# Antibody substitutions against a cupin type-2 domain-containing protein

The target was a cupin type-2 domain-containing protein from Verrucomicrobiota.

Target sequence: MSFLNLEQLPFVGMSYEFAGEKQGAPFSAYIVTAKPGQGPPLHTHPYVEVAFTLEGCATITVGEETHEVNDGGIVVIPANTPHRFVNTGDATLRQIGIHASPRFIQTNLA

Starting antibody Fv, with VH and VL each numbered sequentially: VH: QVQLVQSGAEVKKPGASVKVSCKASGYIYEYMRIHWVRQAPGQGLEWMGYIRLSDGHTKYNEKFKGKATMTSDTSASTAYMELSSLRSDDTAVYYCARLKGPAFLGWAYWGQGTTVTVSS VL: DIVMTQSPSTLSASVGDRVTITCKASQSIYKELAWYQQKPGKAPKLLISDASTLQSGVPSRFSGSGSGTEFTLTISSLQPDDFATYFCQQHLSTPYTFGQGTKLEIK

Predicted starting complex, target first:
Amino acid sequence: MSFLNLEQLPFVGMSYEFAGEKQGAPFSAYIVTAKPGQGPPLHTHPYVEVAFTLEGCATITVGEETHEVNDGGIVVIPANTPHRFVNTGDATLRQIGIHASPRFIQTNLA
Amino acid sequence: QVQLVQSGAEVKKPGASVKVSCKASGYIYEYMRIHWVRQAPGQGLEWMGYIRLSDGHTKYNEKFKGKATMTSDTSASTAYMELSSLRSDDTAVYYCARLKGPAFLGWAYWGQGTTVTVSS
Amino acid sequence: DIVMTQSPSTLSASVGDRVTITCKASQSIYKELAWYQQKPGKAPKLLISDASTLQSGVPSRFSGSGSGTEFTLTISSLQPDDFATYFCQQHLSTPYTFGQGTKLEIK
């Protein structure tokens, strides 16, 4: 049985990283705390990702579609689908990105 | 230099409307929002909403929906706020404000304020 | 709406004093808190963002601390220029909300 605090996880760029393989979980997650204007480049994963926007505002691109997503928004990103987000708000974006893999696997396109 | 310059003071009668302007100059970035803040005499600060200068996208504090209408002129880098059906309790100083830039938080730049006085 | 409550409402102090102003949020706002200073007839001036990040040009005698629901603004050695009204503001989510203000007066 493991009890963790967010601050015990690696913080890389704008996210805490929950690597499922290190914790005995069949998935991984990014816990995003992005400041205005932050976001990853366009990229893909060989697995599905589900992004839950908890606070703030993001502009999310999935494939050829781009939408503004606010708190409560859920975006399902199919495997091998180009995607990115950017915090287009004026407050911290809080988001959880659940990756259907115990390991993070990312291919940057730009 | 970054500046927000607001229109001058207004004296209005109940039932009238008023349109306050906020001209942004200096560094302007993609997705920049202009926030409007109200301060009634001797009172605290109330956030009224924002407008995104580039495309006019707005968000209102529910309390001010129907009272305030925010618009923008992107080519002039100017935000506007119109207050309708003015009442004496609309008497306040109205400020515009913005972030310093991407990756910053808190409103580092404020306009000088526009005093709106509603009296019979 | 996230309610921000400041204490005290009025604080009397002398030049050279250390003063502390408290701000309490009705729910966790993590570190998403700003402090502003306002002098009569002037716009608010941002002092601190993200609970503790001192803004450029703000004297180092100002500091902020806290996370979650309780936050403090501290002035380590009060100067004549510091007599003003101070507001906290949460910048987590809309509607963005301010504390009611703390008026810092000369004793």

All structures and changes in binding were computed predictions of each variant's interface, not measurements.

## The VH loops facing target Asp90 and Glu68

Step 1 changed VH Arg33 to Tyr and VH Leu99 to Val. Arg33, in CDR-H1, had hydrogen-bonded to the target's Thr88 backbone, rested against Gly89 and Asp90, and formed a salt bridge with Asp90. Leu99, in CDR-H3, had touched target Pro36 and Asp90. The pair ranked worse than the start, which remained the incumbent, the best design so far. The variant could not be placed reliably, leaving the cause unresolved.

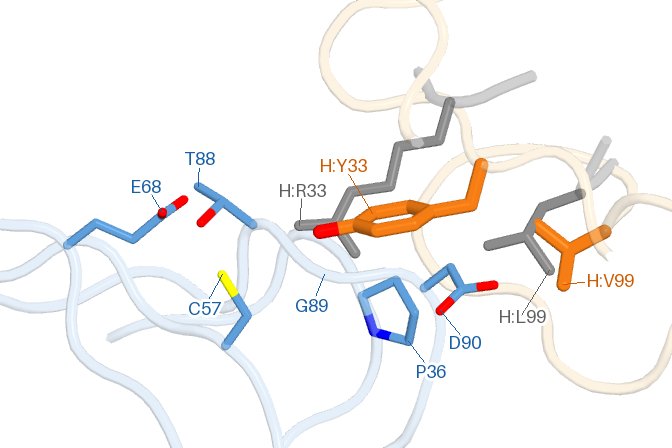
VH Arg33 to Tyr and Leu99 to Val near target Pro36, Thr88 and Asp90, with old side chains gray, new ones orange and target residues blue. The close-ups each come from a single predicted structure, whose polar contacts are dashed; the text goes by what most predictions agree on, which may be fewer bonds.

Step 2 changed VH His57 to Lys in CDR-H2 and VH Ala103 to Gly in CDR-H3. His57 had hydrogen-bonded to target Glu68, and Ala103 had shared a backbone hydrogen bond with target Pro36. The substitutions were predicted to be beneficial and were carried forward. Gly103 preserved the backbone bond, while Lys57 formed a salt bridge with Glu68. Lysine's dependable positive charge plausibly helped, although neither substitution was tested alone.

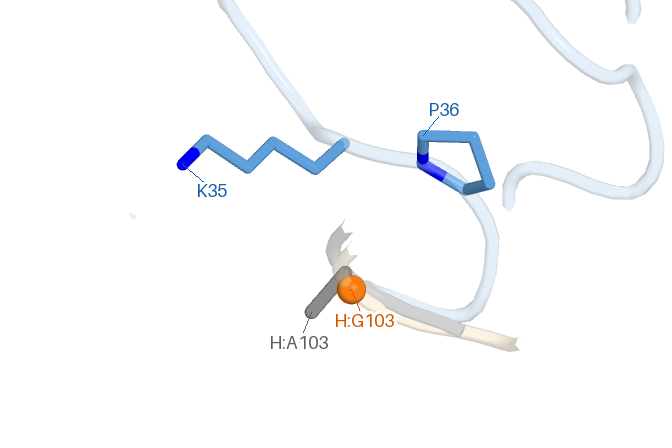
VH Ala103 to Gly beside target Lys35 and Pro36.

Step 3 combined VH Arg33 to Leu with VL Glu32 to Gln. Arg33 still engaged target Thr88, Gly89 and Asp90; Glu32, in CDR-L1, had a hydrogen bond to target Thr92 and a salt bridge to Arg94. This variant ranked far worse. Its placement was uncertain, but removing charge partners for both Asp90 and Arg94 may have been costly.

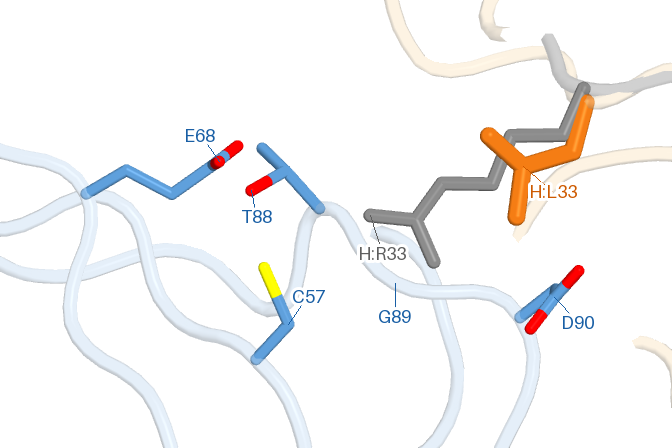
VH Arg33 to Leu, overlaid on the incumbent's pose near target Thr88, Gly89 and Asp90.

Step 4 changed VH Leu99 to Asn and VL Asp50 to Ser. Leu99 had lain against target Pro36 and Asp90, and Asp50, in CDR-L2, had paired with target Lys35. The combination was predicted to be severely damaging. No trustworthy geometry emerged, so lost nonpolar packing and a lost salt bridge were only possible explanations.

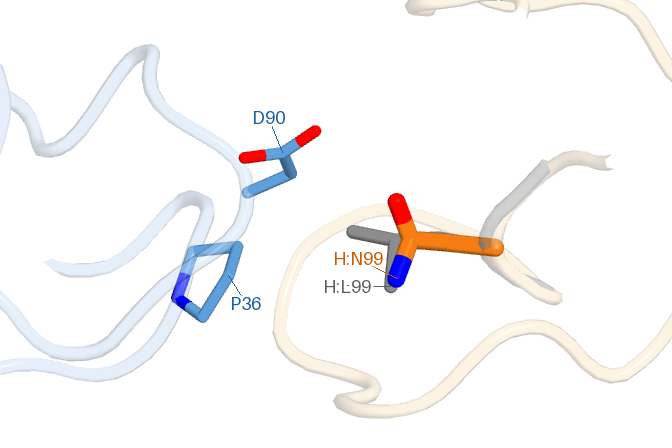
VH Leu99 to Asn, overlaid on the incumbent's pose beside target Pro36 and Asp90.

## Around target Arg94, Glu55 and Thr88

Step 5 changed VL Glu32 to Asp and VL Leu92 to Ile. Glu32 had reached target Thr92 and Arg94, while Leu92, in CDR-L3, had leaned on target Glu55. The variant ranked better and became the incumbent. Asp32 kept the Arg94 salt bridge without the Thr92 bond, and Ile92 still touched Glu55. Elsewhere, VH Arg33 lost its bond to target Thr88, and VL Asp50 its bridge to target Lys35. These contacts did not explain the gain.

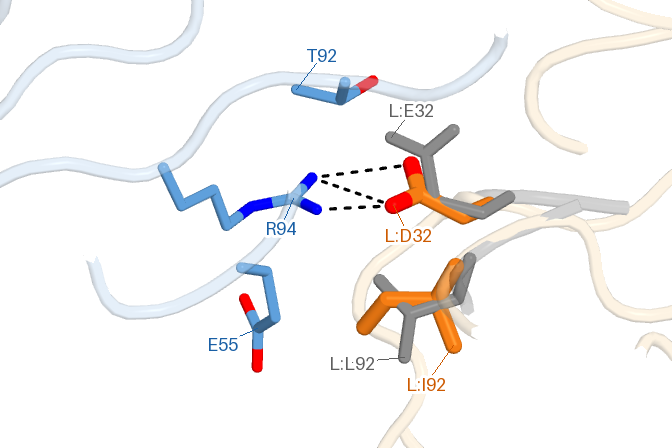
VL Leu92 to Ile and Glu32 to Asp with target Glu55, Thr92 and Arg94.

Step 6 paired VH Tyr31 to Leu with VL Ile92 to His. Tyr31, in CDR-H1, had rested on target Thr88 and hydrogen-bonded to the Gly37 backbone; Ile92 had touched target Glu55. The result was predicted to be deleterious. Leu31 kept only the Thr88 contact, and His92 hydrogen-bonded to Glu55. Losing the Gly37 bond, along with the salt bridge from VH Arg52 to target Glu68, may have outweighed contacts gained elsewhere.

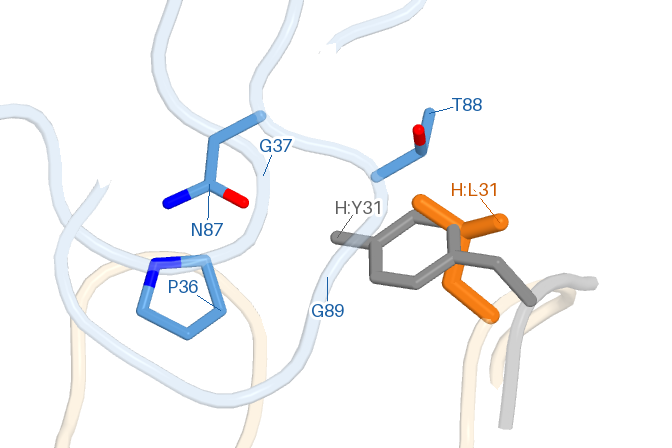
VH Tyr31 to Leu near target Gly37 and Thr88.

Step 7 changed VH Tyr31 to Gln and VH Gly103 to Thr. Tyr31 had contacted target Gly37 and Thr88, and Gly103 the target's Pro36 backbone. The variant ranked far below the incumbent, despite regaining polar contacts elsewhere. Gln31 retained only Thr88, Thr103 merely grazed Pro36, and VH Leu99 also lost its hold on that proline. Threonine branches close to the backbone and may have disturbed the fit of CDR-H3.

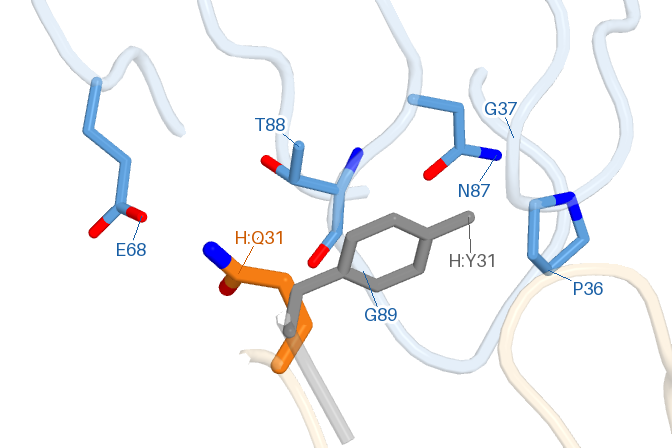
VH Tyr31 to Gln near target Pro36, Gly37 and Thr88.

Step 8 changed VL Tyr30 to Glu and VL Asp32 to Trp. Both CDR-L1 residues had engaged target Arg94, the tyrosine through packing and the aspartate through charge. The pair was predicted to be strongly deleterious. Glu30 took over the salt bridge, Trp32 lay against target Thr33, Lys35 and Thr92, and VL Ile92 exchanged target Glu55 for Arg94. The bulky indole probably shifted the interface, and its new contacts did not compensate.

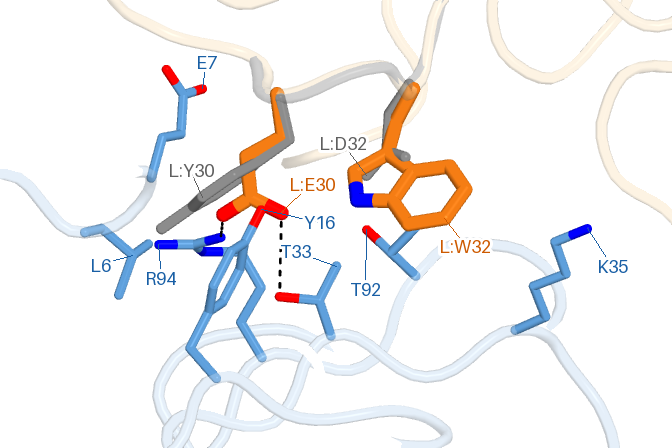
VL Asp32 to Trp and Tyr30 to Glu near target Thr33, Lys35, Thr92 and Arg94, with the old binder overlaid on the new pose.

Step 9 combined VH Arg33 to Tyr with VL Ile92 to Lys. By now Arg33 only rested against target Gly89 and Asp90, without its salt bridge, and Ile92 touched target Glu55. The combination was predicted to be advantageous and became the incumbent. Tyr33 kept the packing and hydrogen-bonded to the target's Thr88 backbone, while Lys92 both lay along Glu55 and formed a salt bridge with it.

VH Tyr50, Arg52 and Leu105 gained contacts with target Asp90, Thr88 and Lys35 respectively, although VH Tyr31 and His35 lost their hydrogen bonds to target Gly37 and Asp90. Lysine's long, positively tipped chain seemed well suited to Glu55. Tyr33 had also appeared in step 1, so the opposite outcomes probably reflected its partner substitution or the changed background.

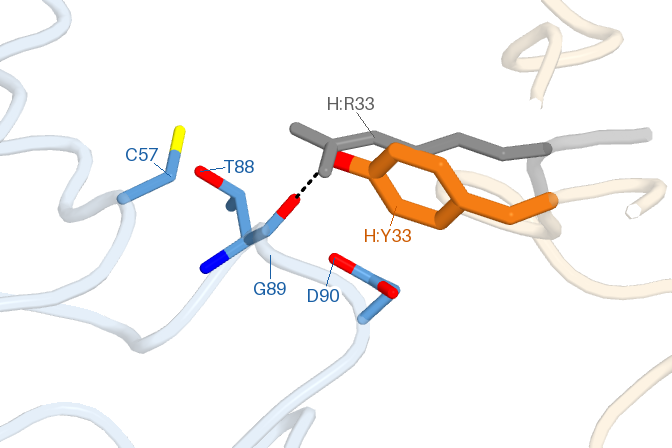
VH Arg33 to Tyr beside target Thr88, Gly89 and Asp90.

## CDR-H3 and CDR-L3 beside target Pro36 and Asp90

Step 10 changed VH Leu99 to Thr and VL Tyr30 to Phe. Leu99 had spanned target Pro36 and Asp90, and Tyr30 had lain against target Arg94. The variant ranked worse. Phe30 preserved the Arg94 contact, but Thr99 made no lasting contact, and VH His35, VH Tyr50 and VL Tyr96 lost their packing against Asp90. Threonine was probably too short to fill leucine's space.

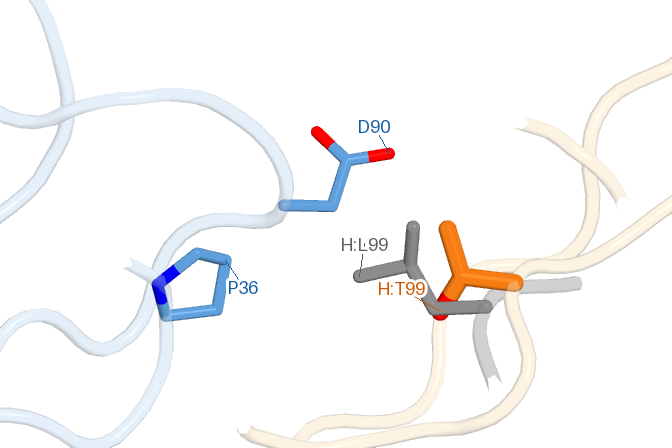
VH Leu99 to Thr beside target Pro36 and Asp90.

Step 11 changed VH Pro102 to Asn and VL Lys92 to His. Pro102 had only brushed target Pro36 and Gly37, whereas Lys92 had paired with target Glu55. These substitutions were predicted to be highly damaging. The complex could not be modelled with confidence. Proline may have braced CDR-H3, and mostly uncharged histidine would be a poor replacement in a salt bridge.

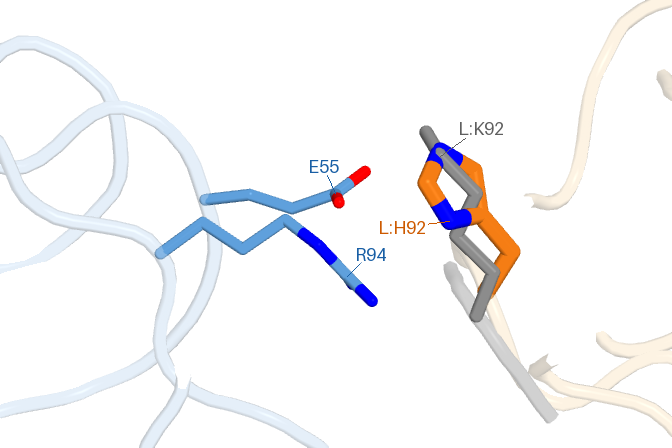
VL Lys92 to His, overlaid on the incumbent's pose near target Glu55 and Arg94.

Step 12 changed VH Tyr33 to Leu and VH Gly103 to Asp. Tyr33 had contacted target Thr88, Gly89 and Asp90, and Gly103 the target's Pro36 backbone. The pair ranked worse. Asp103 kept the backbone bond and added a hydrogen bond to target Gln38. Leu33 retained the packing but, lacking a hydroxyl, lost the Thr88 bond. That loss, with those of the VH Tyr50 packing and VL Tyr96 hydrogen bond at Asp90, may have tipped the balance.

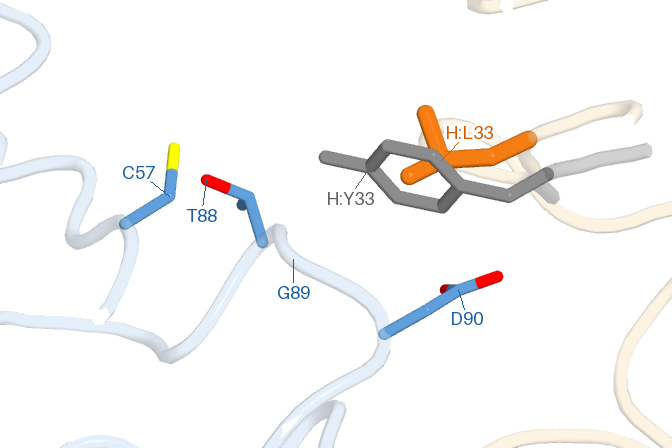
VH Tyr33 to Leu near target Thr88, Gly89 and Asp90.

Step 13 changed VH Leu105 to Phe and VL His91 to Tyr. Leu105 had nestled against target Lys35, Pro36 and Ala91, while His91 had scarcely reached Ala91. The prediction was strongly deleterious. Phe105 kept leucine's contacts and added target Thr92, and Tyr91 remained marginal. Crowding by larger rings was conceivable, but the contacts offered no clear explanation.

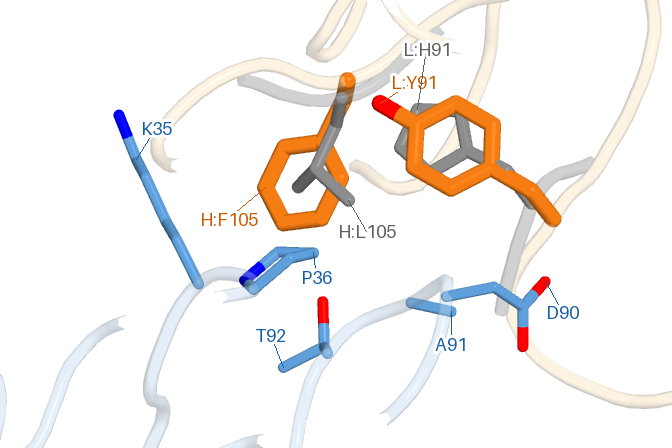
VH Leu105 to Phe and VL His91 to Tyr near target Lys35, Pro36, Ala91 and Thr92.

Step 14 changed VH Tyr33 to Ala and VL Tyr96 to Arg. Tyr33 had covered target Thr88 through Asp90, and Tyr96, in CDR-L3, had both touched and hydrogen-bonded to Asp90. Together the substitutions were predicted to be damaging. Arg96 formed a salt bridge with Asp90, but Ala33 had no consistent contact. The added charge apparently could not replace the aromatic packing.

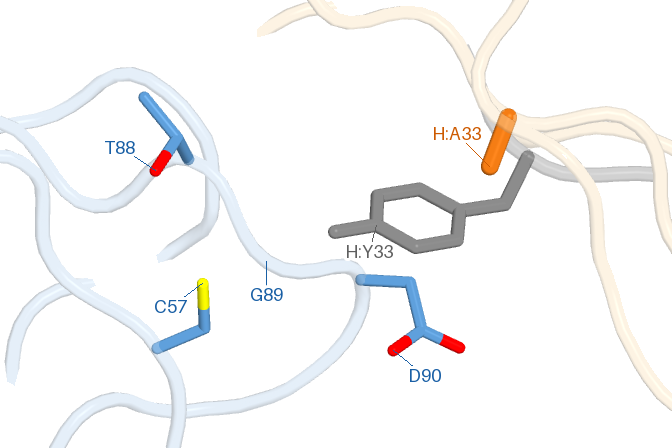
VH Tyr33 to Ala near target Thr88, Gly89 and Asp90.

Step 15 paired VH Tyr33 to Ala with VH Leu99 to Lys. Both old residues had flanked target Asp90, with Tyr33 also reaching Thr88 and Gly89, and Leu99 reaching Pro36. This variant ranked far worse. Lys99 formed a salt bridge with Asp90 and bonded to its backbone, but Ala33 hardly reached the target, and VH Arg52 lost its bridge to target Glu68. Again, charge seemed a poor trade for packing.

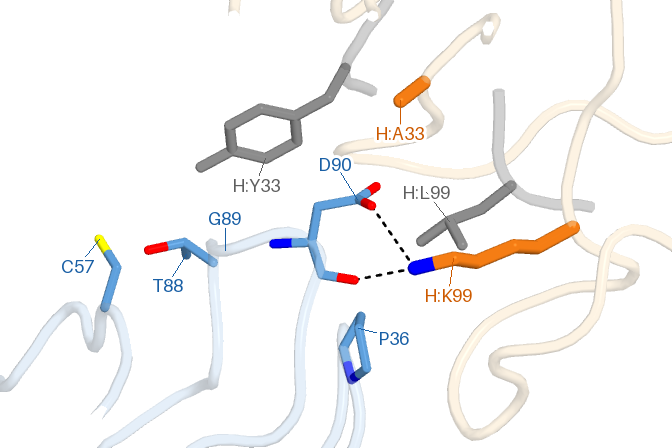
VH Tyr33 to Ala and Leu99 to Lys near target Pro36, Thr88 and Asp90.

## The whole interface

The step 9 design was the best overall, ranking far better than the start with a confidently predicted interface. It carried VH Arg33 to Tyr, His57 to Lys and Ala103 to Gly, plus VL Glu32 to Asp and Leu92 to Lys.

Final sequence: VH: QVQLVQSGAEVKKPGASVKVSCKASGYIYEYMYIHWVRQAPGQGLEWMGYIRLSDGKTKYNEKFKGKATMTSDTSASTAYMELSSLRSDDTAVYYCARLKGPGFLGWAYWGQGTTVTVSS VL: DIVMTQSPSTLSASVGDRVTITCKASQSIYKDLAWYQQKPGKAPKLLISDASTLQSGVPSRFSGSGSGTEFTLTISSLQPDDFATYFCQQHKSTPYTFGQGTKLEIK

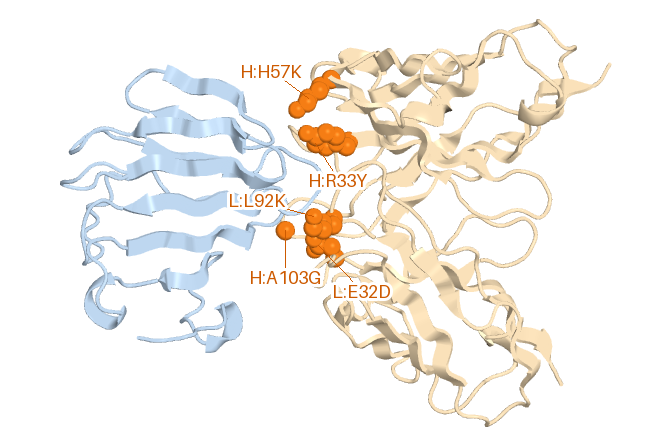
The final complex, with the target pale blue, the binder pale orange and side chains that differ from the start as orange spheres.

The predictions favored surrounding target Asp90 with rings and nonpolar bulk: VH Tyr33, His35, Tyr50 and Leu99, and VL Tyr96. They also favored VH Tyr31 against target Thr88, with VH Tyr33 hydrogen-bonding to its backbone. Beside target Pro36, the preferred design used small VH Gly103 for a backbone bond and aliphatic VH Leu105 for packing.

Around this core, they favored complementary charges: VH Arg52 and Lys57 for target Glu68, VL Lys92 for target Glu55, VL Asp50 for target Lys35, and VL Asp32, alongside the VL Tyr30 ring, for target Arg94.

Because substitutions came in pairs, each individual preference remained an inference. With that caution, the predictions argued against alanine or leucine at VH 33, shorter or polar residues at VH 99, threonine at VH 103, replacing VH Tyr31 or Pro102, histidine at VL 92, and larger rings at VH 105, VL 32 or VL 91. They also disfavored giving up packing around Asp90 to gain a salt bridge.